A binder for the helix-turn-helix domain of this cAMP family transcriptional regulator from Synechococcaceae faced a mixed surface. Acidic side chains, greasy side chains and exposed backbone lay close together across helices and loops, and covering the nonpolar parts risked stripping water from their polar neighbours. The structures and binding effects described here, however plausible, were computed and not measured.

The target sequence was: MNEWTLQLLRIRHLGQAEQRLHALLSLLVSRLGKRYGEWCSLPFRLTHERIGELIGSTRVTSTRLMSKLRNGEMLKTAPGEAEIRLSPDLINTSPLSF

The starting antibody Fv was: VH: QVQLQHSGGGLEQPGGSLRISCAASGFLDHLYSSSWVRQAPGKGLQWVSTISNNGSRTHYADSVRGRFTVSRDTSKNMVYLQMNSLRVEDTALYYCVKGLGRHFFWGQGTLVTVSS VL: DIQMTQSPATLSVSPGETVTLSCRASQSVRNNVAWYRHKAGQAPMILVSGASSRRSGAPARFSGSGYGTEFTLTITSLQSEDFAVYYCLQYNSGPFTFGQGTKVEVK

Folding the sequences together gives this model.
């Protein structure tokens, strides 16, 4: 079983759709993301329907969760583009730095 | 869209206990650490306590260590501050603050008053 | 603990002026500094984080700069709502610490 398949299976077993989306986007940014300043882009377009398929949820749920990421400043859409930009802070959810 | 709803503030006597809460909505709360920051009347902002995003690490200012306990329930998007052995100097407006890297969100605060 | 020292303690200015507030860290905090405006009776409003990154909702007249131990916040063309207390915060390492504040008041 290749590493991608293993990670996608692990994602599918997380209990909450929020956790599954977080893990998916963190995996994609860490493996395929290109850094541009404070943001990362992916080398492909990612529809909310496709996100739903990958995390075992619906397009509607995916849209709602992506809106929450945008509200939290972890996601933005470039003006005039369908490409999404993701914060590299998604993969750095480390504990407090005390 | 981002909302941090405070509850549980009020009046207490010295030596008493009080629990304040912060409910998060509109964003994915489990990504963020949560801090309590307070401001006593006429004073500046003072950090009180922080709990990590998954709840595994907690930190306290010296002035509250041993008396206050921060906790969270990630399934409910709640953060709590249990305040025991209250002192008059704990009187302040208590803010819930969510943080991840350079991103911060503040609640409106809840007032805690400690007086005899 | 990292000490954040703000100067001046109070600044008396007229509307429309440009002001610069300073914050010094007792050791390097890299660019992990945020600036807040705090009006009485309201939650503190974040203006800048990452030393120089203006946050969503912060007016364009606010700009920050600095790295290491020396940081500044500049307010161009000061507006009525800018008469408030300003705090710097370091979030480089715990415990996160605030400066004592700079009060900007009308002359």
């Amino acid at each position: 079983m290749n590493e991608w398949t293993l990670q996608l299976l692990r994602i599918r077993h997380l209990g909450q759709a929020e956790q599954r989306l977080h893990a998916l986007l963190s995996l994609l940014v860490s493996r395929l993301g290109k850094r541009y300043g404070e943001w990362c882009s992916l080398p492909f377009r990612l529809t909310h329907e496709r996100i739903g398929e990958l995390i075992g949820s619906t397009r509607v749920t995916s849209t709602r969760l992506m809106s929450k990421l945008r509200n939290g400043e972890m996601l933005k859409t470039a003006p005039g583009e369908a490409e999404i930009r993701l914060s590299p802070d998604l993969i750095n959810t480390s504990p407090l730095s005390f | 869209q981002v909302q941090l709803q405070h509850s549980g503030g009020g009046l207490e006597q010295p030596g008493g206990s009080l629990r304040i809460s912060c409910a998060a909505s509109g964003f994915l709360d489990h990504l963020y650490s949560s801090s309590w920051v307070r401001q006593a009347p006429g004073k500046g902002l003072q950090w009180v306590s922080t709990i990590s995003n998954n709840g595994s690490r907690t930190h306290y200012a010296d002035s509250v260590r041993g008396r206050f306990t921060v906790s969270r329930d990630t399934s409910k998007n709640m953060v709590y501050l249990q305040m025991n052995s209250l002192r008059v100097e704990d009187t302040a407006l208590y803010y819930c603050v969510k943080g991840l890297g350079r991103h911060f969100f503040w609640g409106q605060g809840t007032l805690v008053t400690v007086s005899s | 603990d990292i000490q954040m020292t703000q100067s001046p303690a109070t600044l008396s200015v007229s509307p429309g002026e440009t002001v610069t507030l300073s914050c010094r860290a007792s050791q390097s905090v890299r660019n992990n500094v945020a600036w807040y405006r705090h009006k009485a009776g309201q939650a503190p409003m974040i203006l800048v984080s990452g030393a120089s990154s203006r946050r969503s909702g912060a007016p364009a007249r606010f700009s920050g700069s600095g790295y290491g131990t020396e940081f500044t916040l500049t307010i161009t063309s000061l507006q009525s709502e800018d008469f408030a207390v300003y705090y710097c915060l370091q979030y480089n390492s715990g415990p996160f610490t605030f400066g004592q504040g700079t009060k900007v008041e009308v002359k």

Numbering runs sequentially along each chain; H: and L: mark the heavy and light chains, and target residues carry no prefix. At the outset, CDR-H1 lay against Glu18, His22 and the stretch from Lys68 to Gly72, while CDR-H3 and CDR-L2 met Glu38, Glu73, Met74 and Asp89.

The binding outlook for H:Ser33→His, in CDR-H1, was predicted to be positive. Serine had made no steady contact, whereas the longer histidine reached Leu96 in the target's tail. H:Arg102 and H:His103 also formed polar links to Asp89, which H:Leu100 released. Added reach probably helped, and the variant became the current lead.

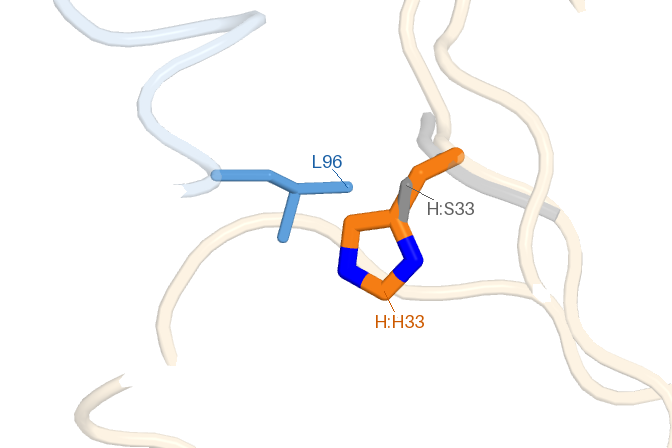
H:Ser33→His is shown near Leu96, with the old side chain gray, the new one orange and target residues blue. The close-ups each come from a single predicted structure, whose polar contacts are dashed; the text goes by what most predictions agree on, which may be fewer bonds.

Introducing H:Gly99→Tyr and L:Ser53→Thr together gave a predicted improvement in binding. The tyrosine, in CDR-H3, only grazed Leu96, and the threonine, in CDR-L2, gave up serine's hydrogen bond to Glu38. H:His33 gained contact with Pro95 and a hydrogen bond to the Thr93 backbone, while H:Leu100 returned to Asp89 as the recent polar links dissolved. These exchanges did not clearly explain the gain or assign it to either substitution. Both were carried forward.

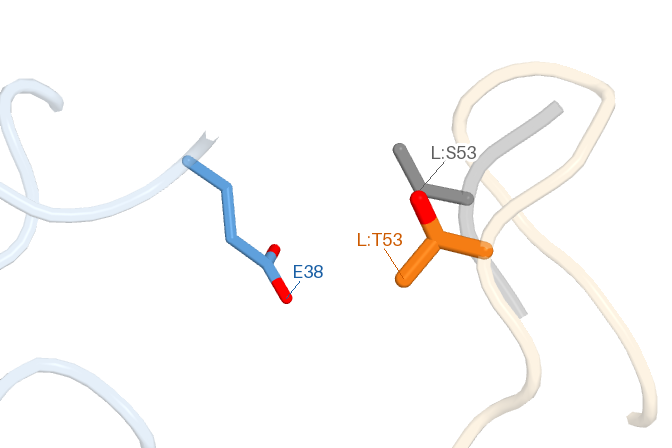
L:Ser53→Thr is shown beside Glu38.

Checked computationally, H:Leu28→Asp looked like a severe downgrade. This CDR-H1 leucine had rested against Glu18, Lys68 and Leu69. Aspartate still touched the last two but brought a negative charge close to Glu18. Repulsion and the cost of dehydrating a carboxylate probably outweighed a new salt bridge between H:Arg102 and Asp89.

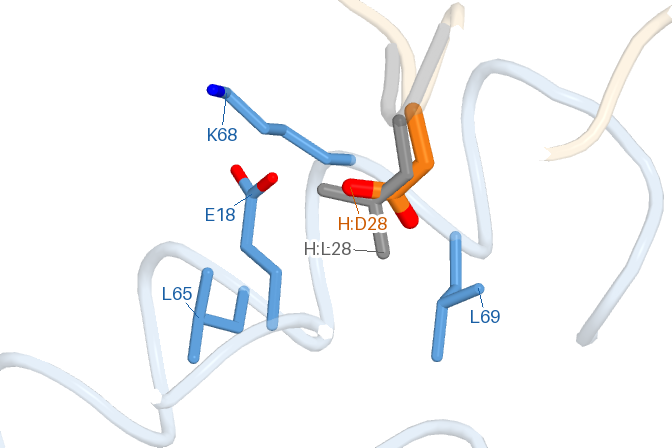
H:Leu28→Asp is shown among Glu18, Leu65, Lys68 and Leu69.

Against the current lead, the H:Asn53→Gln variant was predicted to bind about equally well. The CDR-H2 asparagine had no steady partner in the lead, and an extra methylene merely brought the amide to the edge of Thr93. The substitution was set aside.

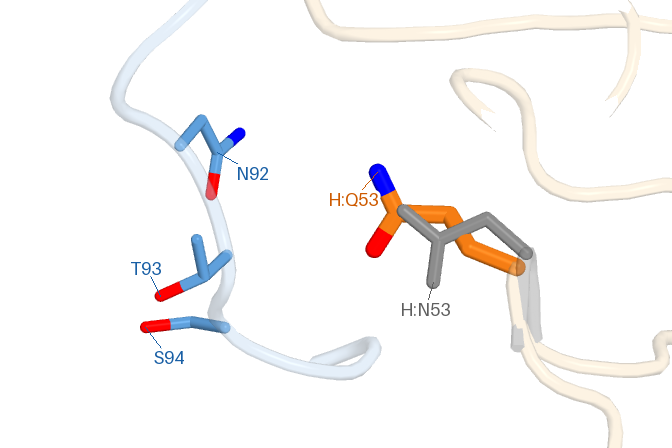
H:Asn53→Gln is shown near Asn92, Thr93 and Ser94.

The variant combining H:Tyr32→Phe and H:Phe105→Arg was predicted to bind far worse. In CDR-H1, phenylalanine lay against Gly72 and Met74 but lacked the hydroxyl that had bonded to the Gly72 backbone. In CDR-H3, arginine abandoned the ring's contact with Gly72 and Glu73 for a hydrogen bond to the Asn71 backbone. Both changes disturbed the grip around Gly72, and either could have been responsible.

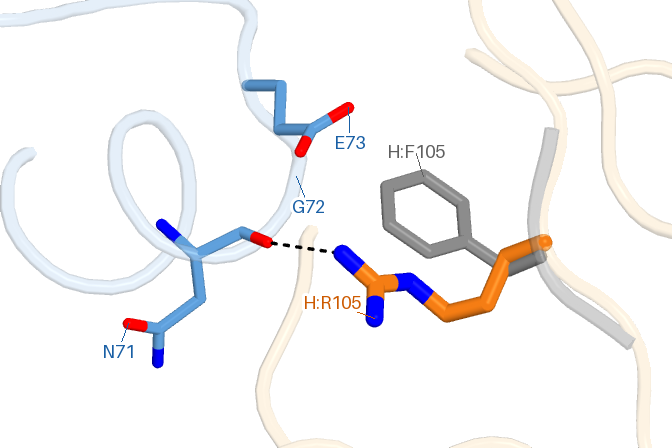
H:Phe105→Arg is shown beside Asn71, Gly72 and Glu73.

What H:Leu100→Ile did to predicted binding was leave it essentially unchanged. The isomer met Met74 and Asp89 just as leucine had, suggesting that this CDR-H3 position was indifferent to where the side chain branched. Leucine stayed.

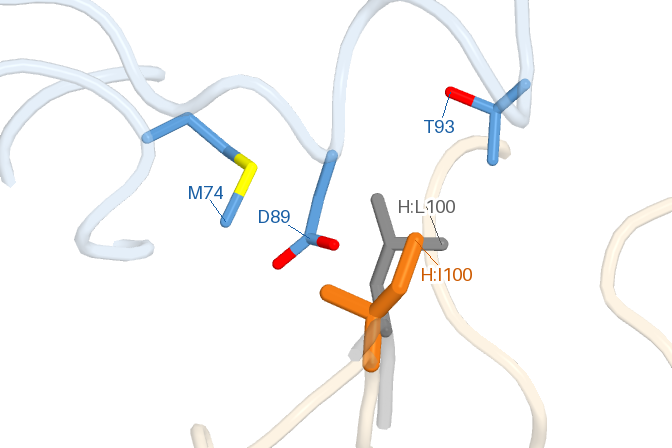
H:Leu100→Ile is shown with Met74, Asp89 and Thr93.

For H:Leu100→Lys, the predicted outlook was neutral. Lysine lay along Met74 and Leu90 and hydrogen-bonded to the backbone of Asp89 and Asn92, while H:Arg102 formed a salt bridge with Asp89. Contacts with Pro95 and Leu96 were lost, however. Lysine's methylenes could plausibly stand in for leucine, but the new polar bonds brought no net benefit, and it was not adopted.

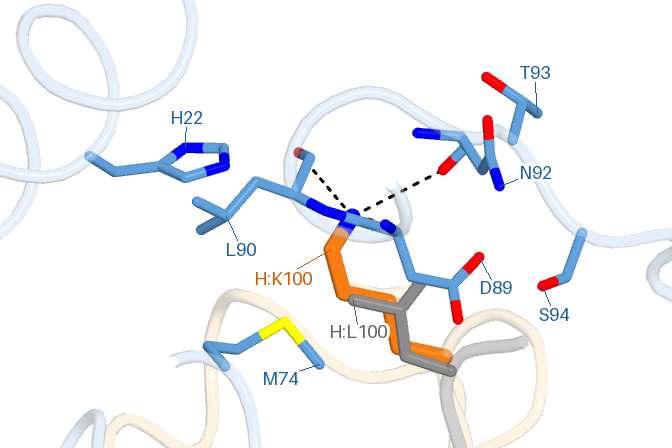
H:Leu100→Lys is shown with Met74, Asp89, Leu90 and Asn92.

Introducing H:Phe27→Leu produced no appreciable shift in computed binding. Both side chains only skimmed Lys68 and Gly72, so the aromatic ring at this CDR-H1 position seemed to offer the target little that leucine could not. The current lead stood.

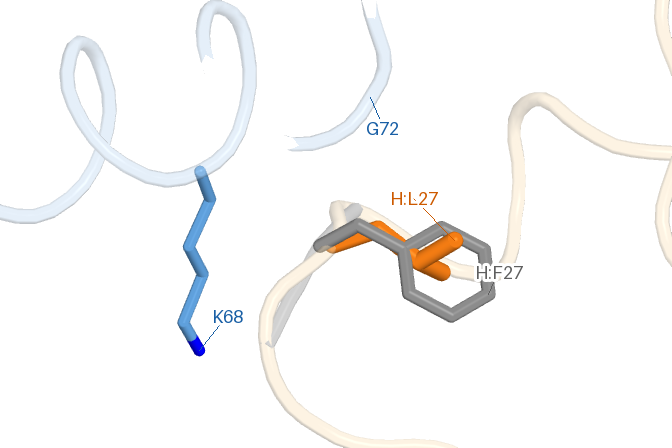
H:Phe27→Leu is shown near Lys68 and Gly72.

In the model, H:Tyr32→His looked like a downgrade. Histidine barely reached Gly72, losing both the close contact and the backbone hydrogen bond. An imidazole can donate such a bond, but it was probably too short to do so from here.

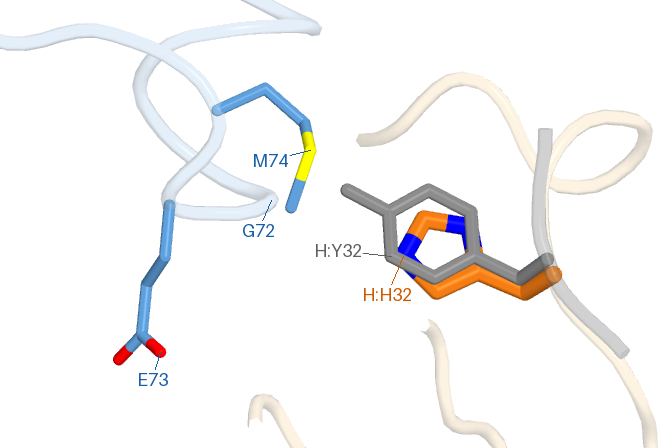
H:Tyr32→His is shown beside Gly72, Glu73 and Met74.

Compared with the current lead, the variant carrying H:Gly26→Ala and H:Leu28→Tyr was predicted to be the weaker binder. Alanine preserved glycine's backbone hydrogen bond to Asn71. Tyrosine kept leucine's partners and added Leu65, bonding to its backbone, but nearby H:His30 lost its hold on Glu18. The larger ring may have displaced its neighbour, or the added methyl may have strained the loop; the pairing left this unresolved.

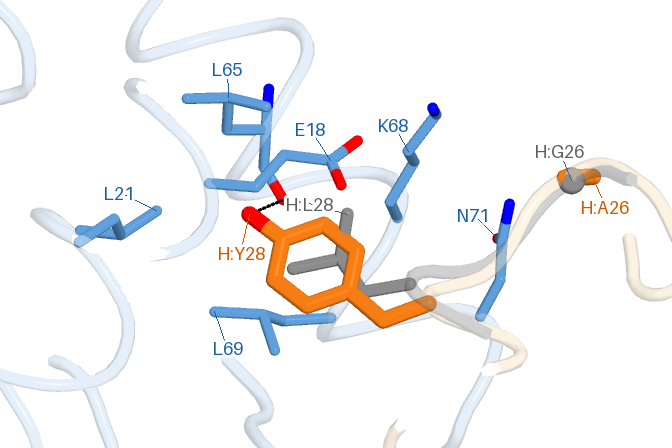
H:Gly26→Ala and H:Leu28→Tyr are shown with Glu18, Leu65, Lys68, Leu69 and Asn71.

The H:Tyr32→Gln variant was expected to bind far worse. No reliable bound arrangement emerged, so its contacts could not be read. A flexible amide presumably could not replace a rigid ring that both covered Gly72 and held a hydroxyl against its backbone.

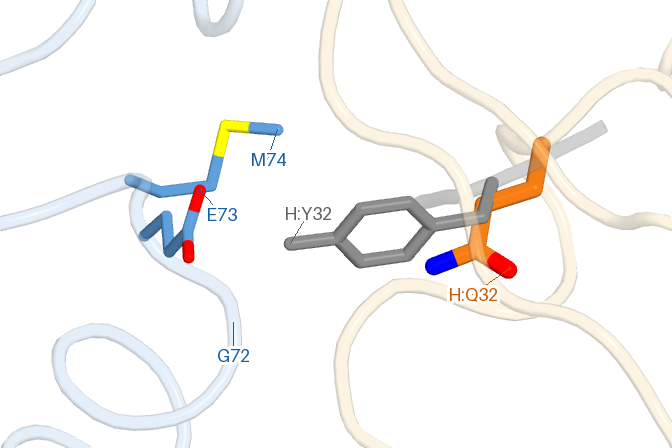
H:Tyr32→Gln is shown with Gly72, Glu73 and Met74.

Together, L:Asn92→Gln and L:Pro95→Met left predicted binding about where it was. In CDR-L3, the asparagine had brushed Leu96 and the proline had rested on Phe98, whereas neither replacement held a steady contact. These contacts with the tail apparently contributed little, and the pair was not kept.

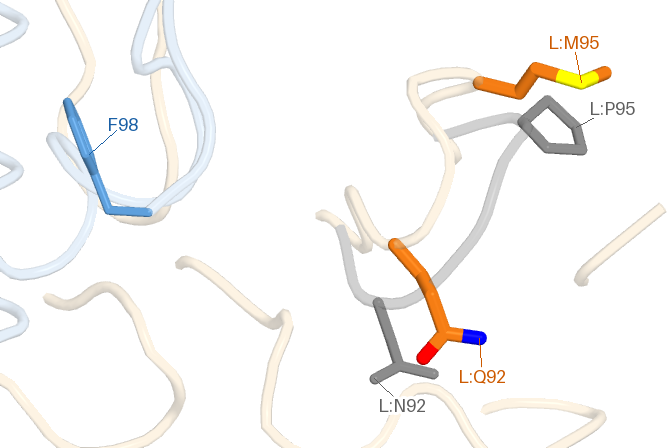
L:Asn92→Gln and L:Pro95→Met are shown with Phe98.

The predicted outlook for H:Tyr32→Thr with H:Thr50→Trp was strongly negative, and the complex could not be modelled with confidence. Threonine retained a hydroxyl at position 32, but probably on too short a stem to reach Gly72. Tryptophan added much bulk in CDR-H2, where the original residue had only grazed Phe98. The first explanation fitted the other replacements of H:Tyr32, though the second substitution could also have contributed.

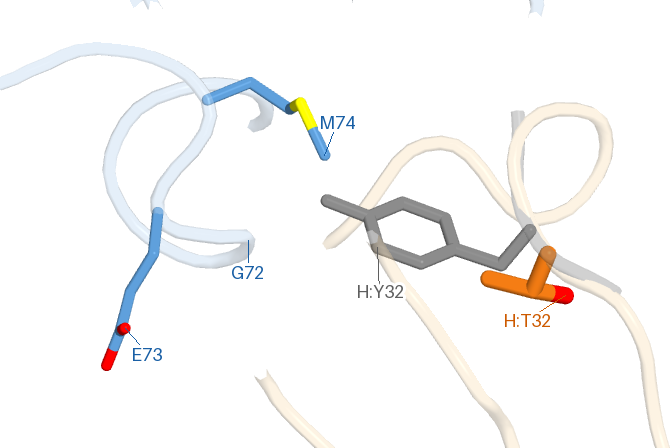
H:Tyr32→Thr is shown with Gly72, Glu73 and Met74.

Introducing H:Leu31→Phe and H:Ser52→Asn brought a predicted improvement in binding. In CDR-H1, leucine had touched only His22; phenylalanine also reached Leu69, Met74 and Leu90, and its backbone hydrogen-bonded to Thr93. In CDR-H2, asparagine lost serine's contact with Pro95, while H:Asn53 settled against Thr93 and L:Thr53 bonded to Glu38. Fuller occupation of a largely nonpolar hollow was a plausible explanation, although the phenylalanine was never tested alone. Both substitutions entered the current lead.

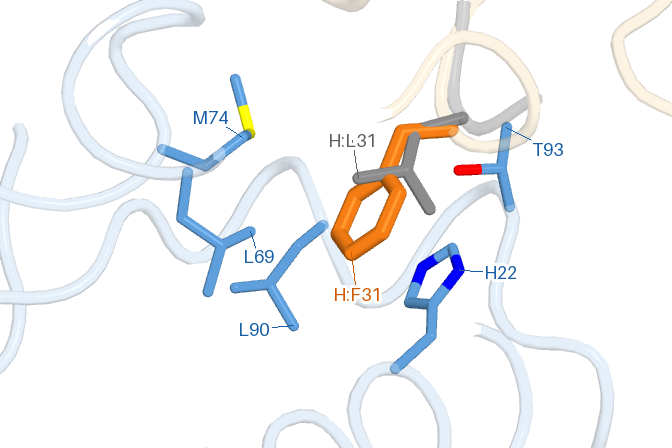
H:Leu31→Phe is shown among His22, Leu69, Met74, Leu90 and Thr93.

On computational inspection, H:Phe27→Trp looked like a severe downgrade and yielded no trustworthy complex. The phenylalanine's slight contact with Lys68 and Gly72 offered no direct explanation. Since the smaller leucine had been tolerated earlier, the indole may have been too bulky for the CDR-H1 conformation that presented the neighbouring residues.

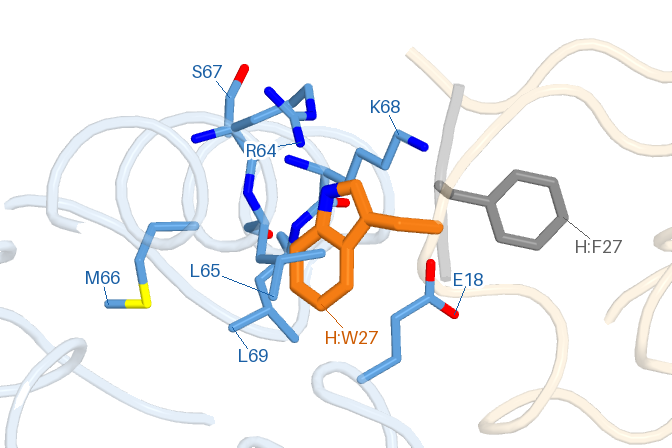
H:Phe27→Trp, laid onto the earlier design's pose, is shown near Leu65, Lys68 and Leu69.

The best design overall therefore carried H:Leu31→Phe, H:Ser33→His, H:Ser52→Asn, H:Gly99→Tyr and L:Ser53→Thr. It was predicted to bind far better than the starting antibody, with a confidently modelled interface.

Its sequence was: VH: QVQLQHSGGGLEQPGGSLRISCAASGFLDHFYHSSWVRQAPGKGLQWVSTINNNGSRTHYADSVRGRFTVSRDTSKNMVYLQMNSLRVEDTALYYCVKYLGRHFFWGQGTLVTVSS VL: DIQMTQSPATLSVSPGETVTLSCRASQSVRNNVAWYRHKAGQAPMILVSGASTRRSGAPARFSGSGYGTEFTLTITSLQSEDFAVYYCLQYNSGPFTFGQGTKVEVK

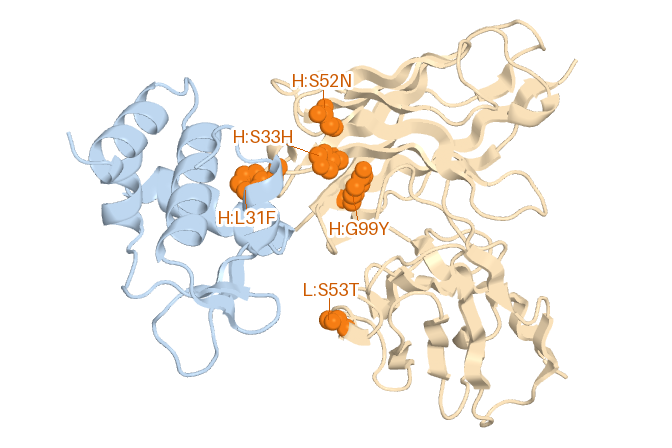
The final complex is shown with the target pale blue, the binder pale orange and the side chains that differ from the start as orange spheres.

The predictions favored an interface centred on CDR-H1. Tyrosine at H:32 covered Gly72 and bonded to its backbone, and every variant lacking it fared worse. Leucine at H:28 suited the patch formed by Glu18, Lys68 and Leu69. Histidine at H:33 was preferred to serine, and phenylalanine at H:31, within a successful pair, filled the space between His22, Leu69, Met74 and Leu90. Around this core, the best model retained H:Phe105 over Gly72 and Glu73, hydrogen-bonding histidines at H:30 and H:103, and arginines at H:102 and L:55 facing the acidic Glu38 and Glu73. H:100 accepted leucine, isoleucine or lysine against Met74, and the CDR-L3 contacts with the tail seemed dispensable. The predictions argued against a negative charge beside Glu18, a shorter side chain at H:32, tryptophan at H:27, and the assumption that more contacts must mean tighter binding.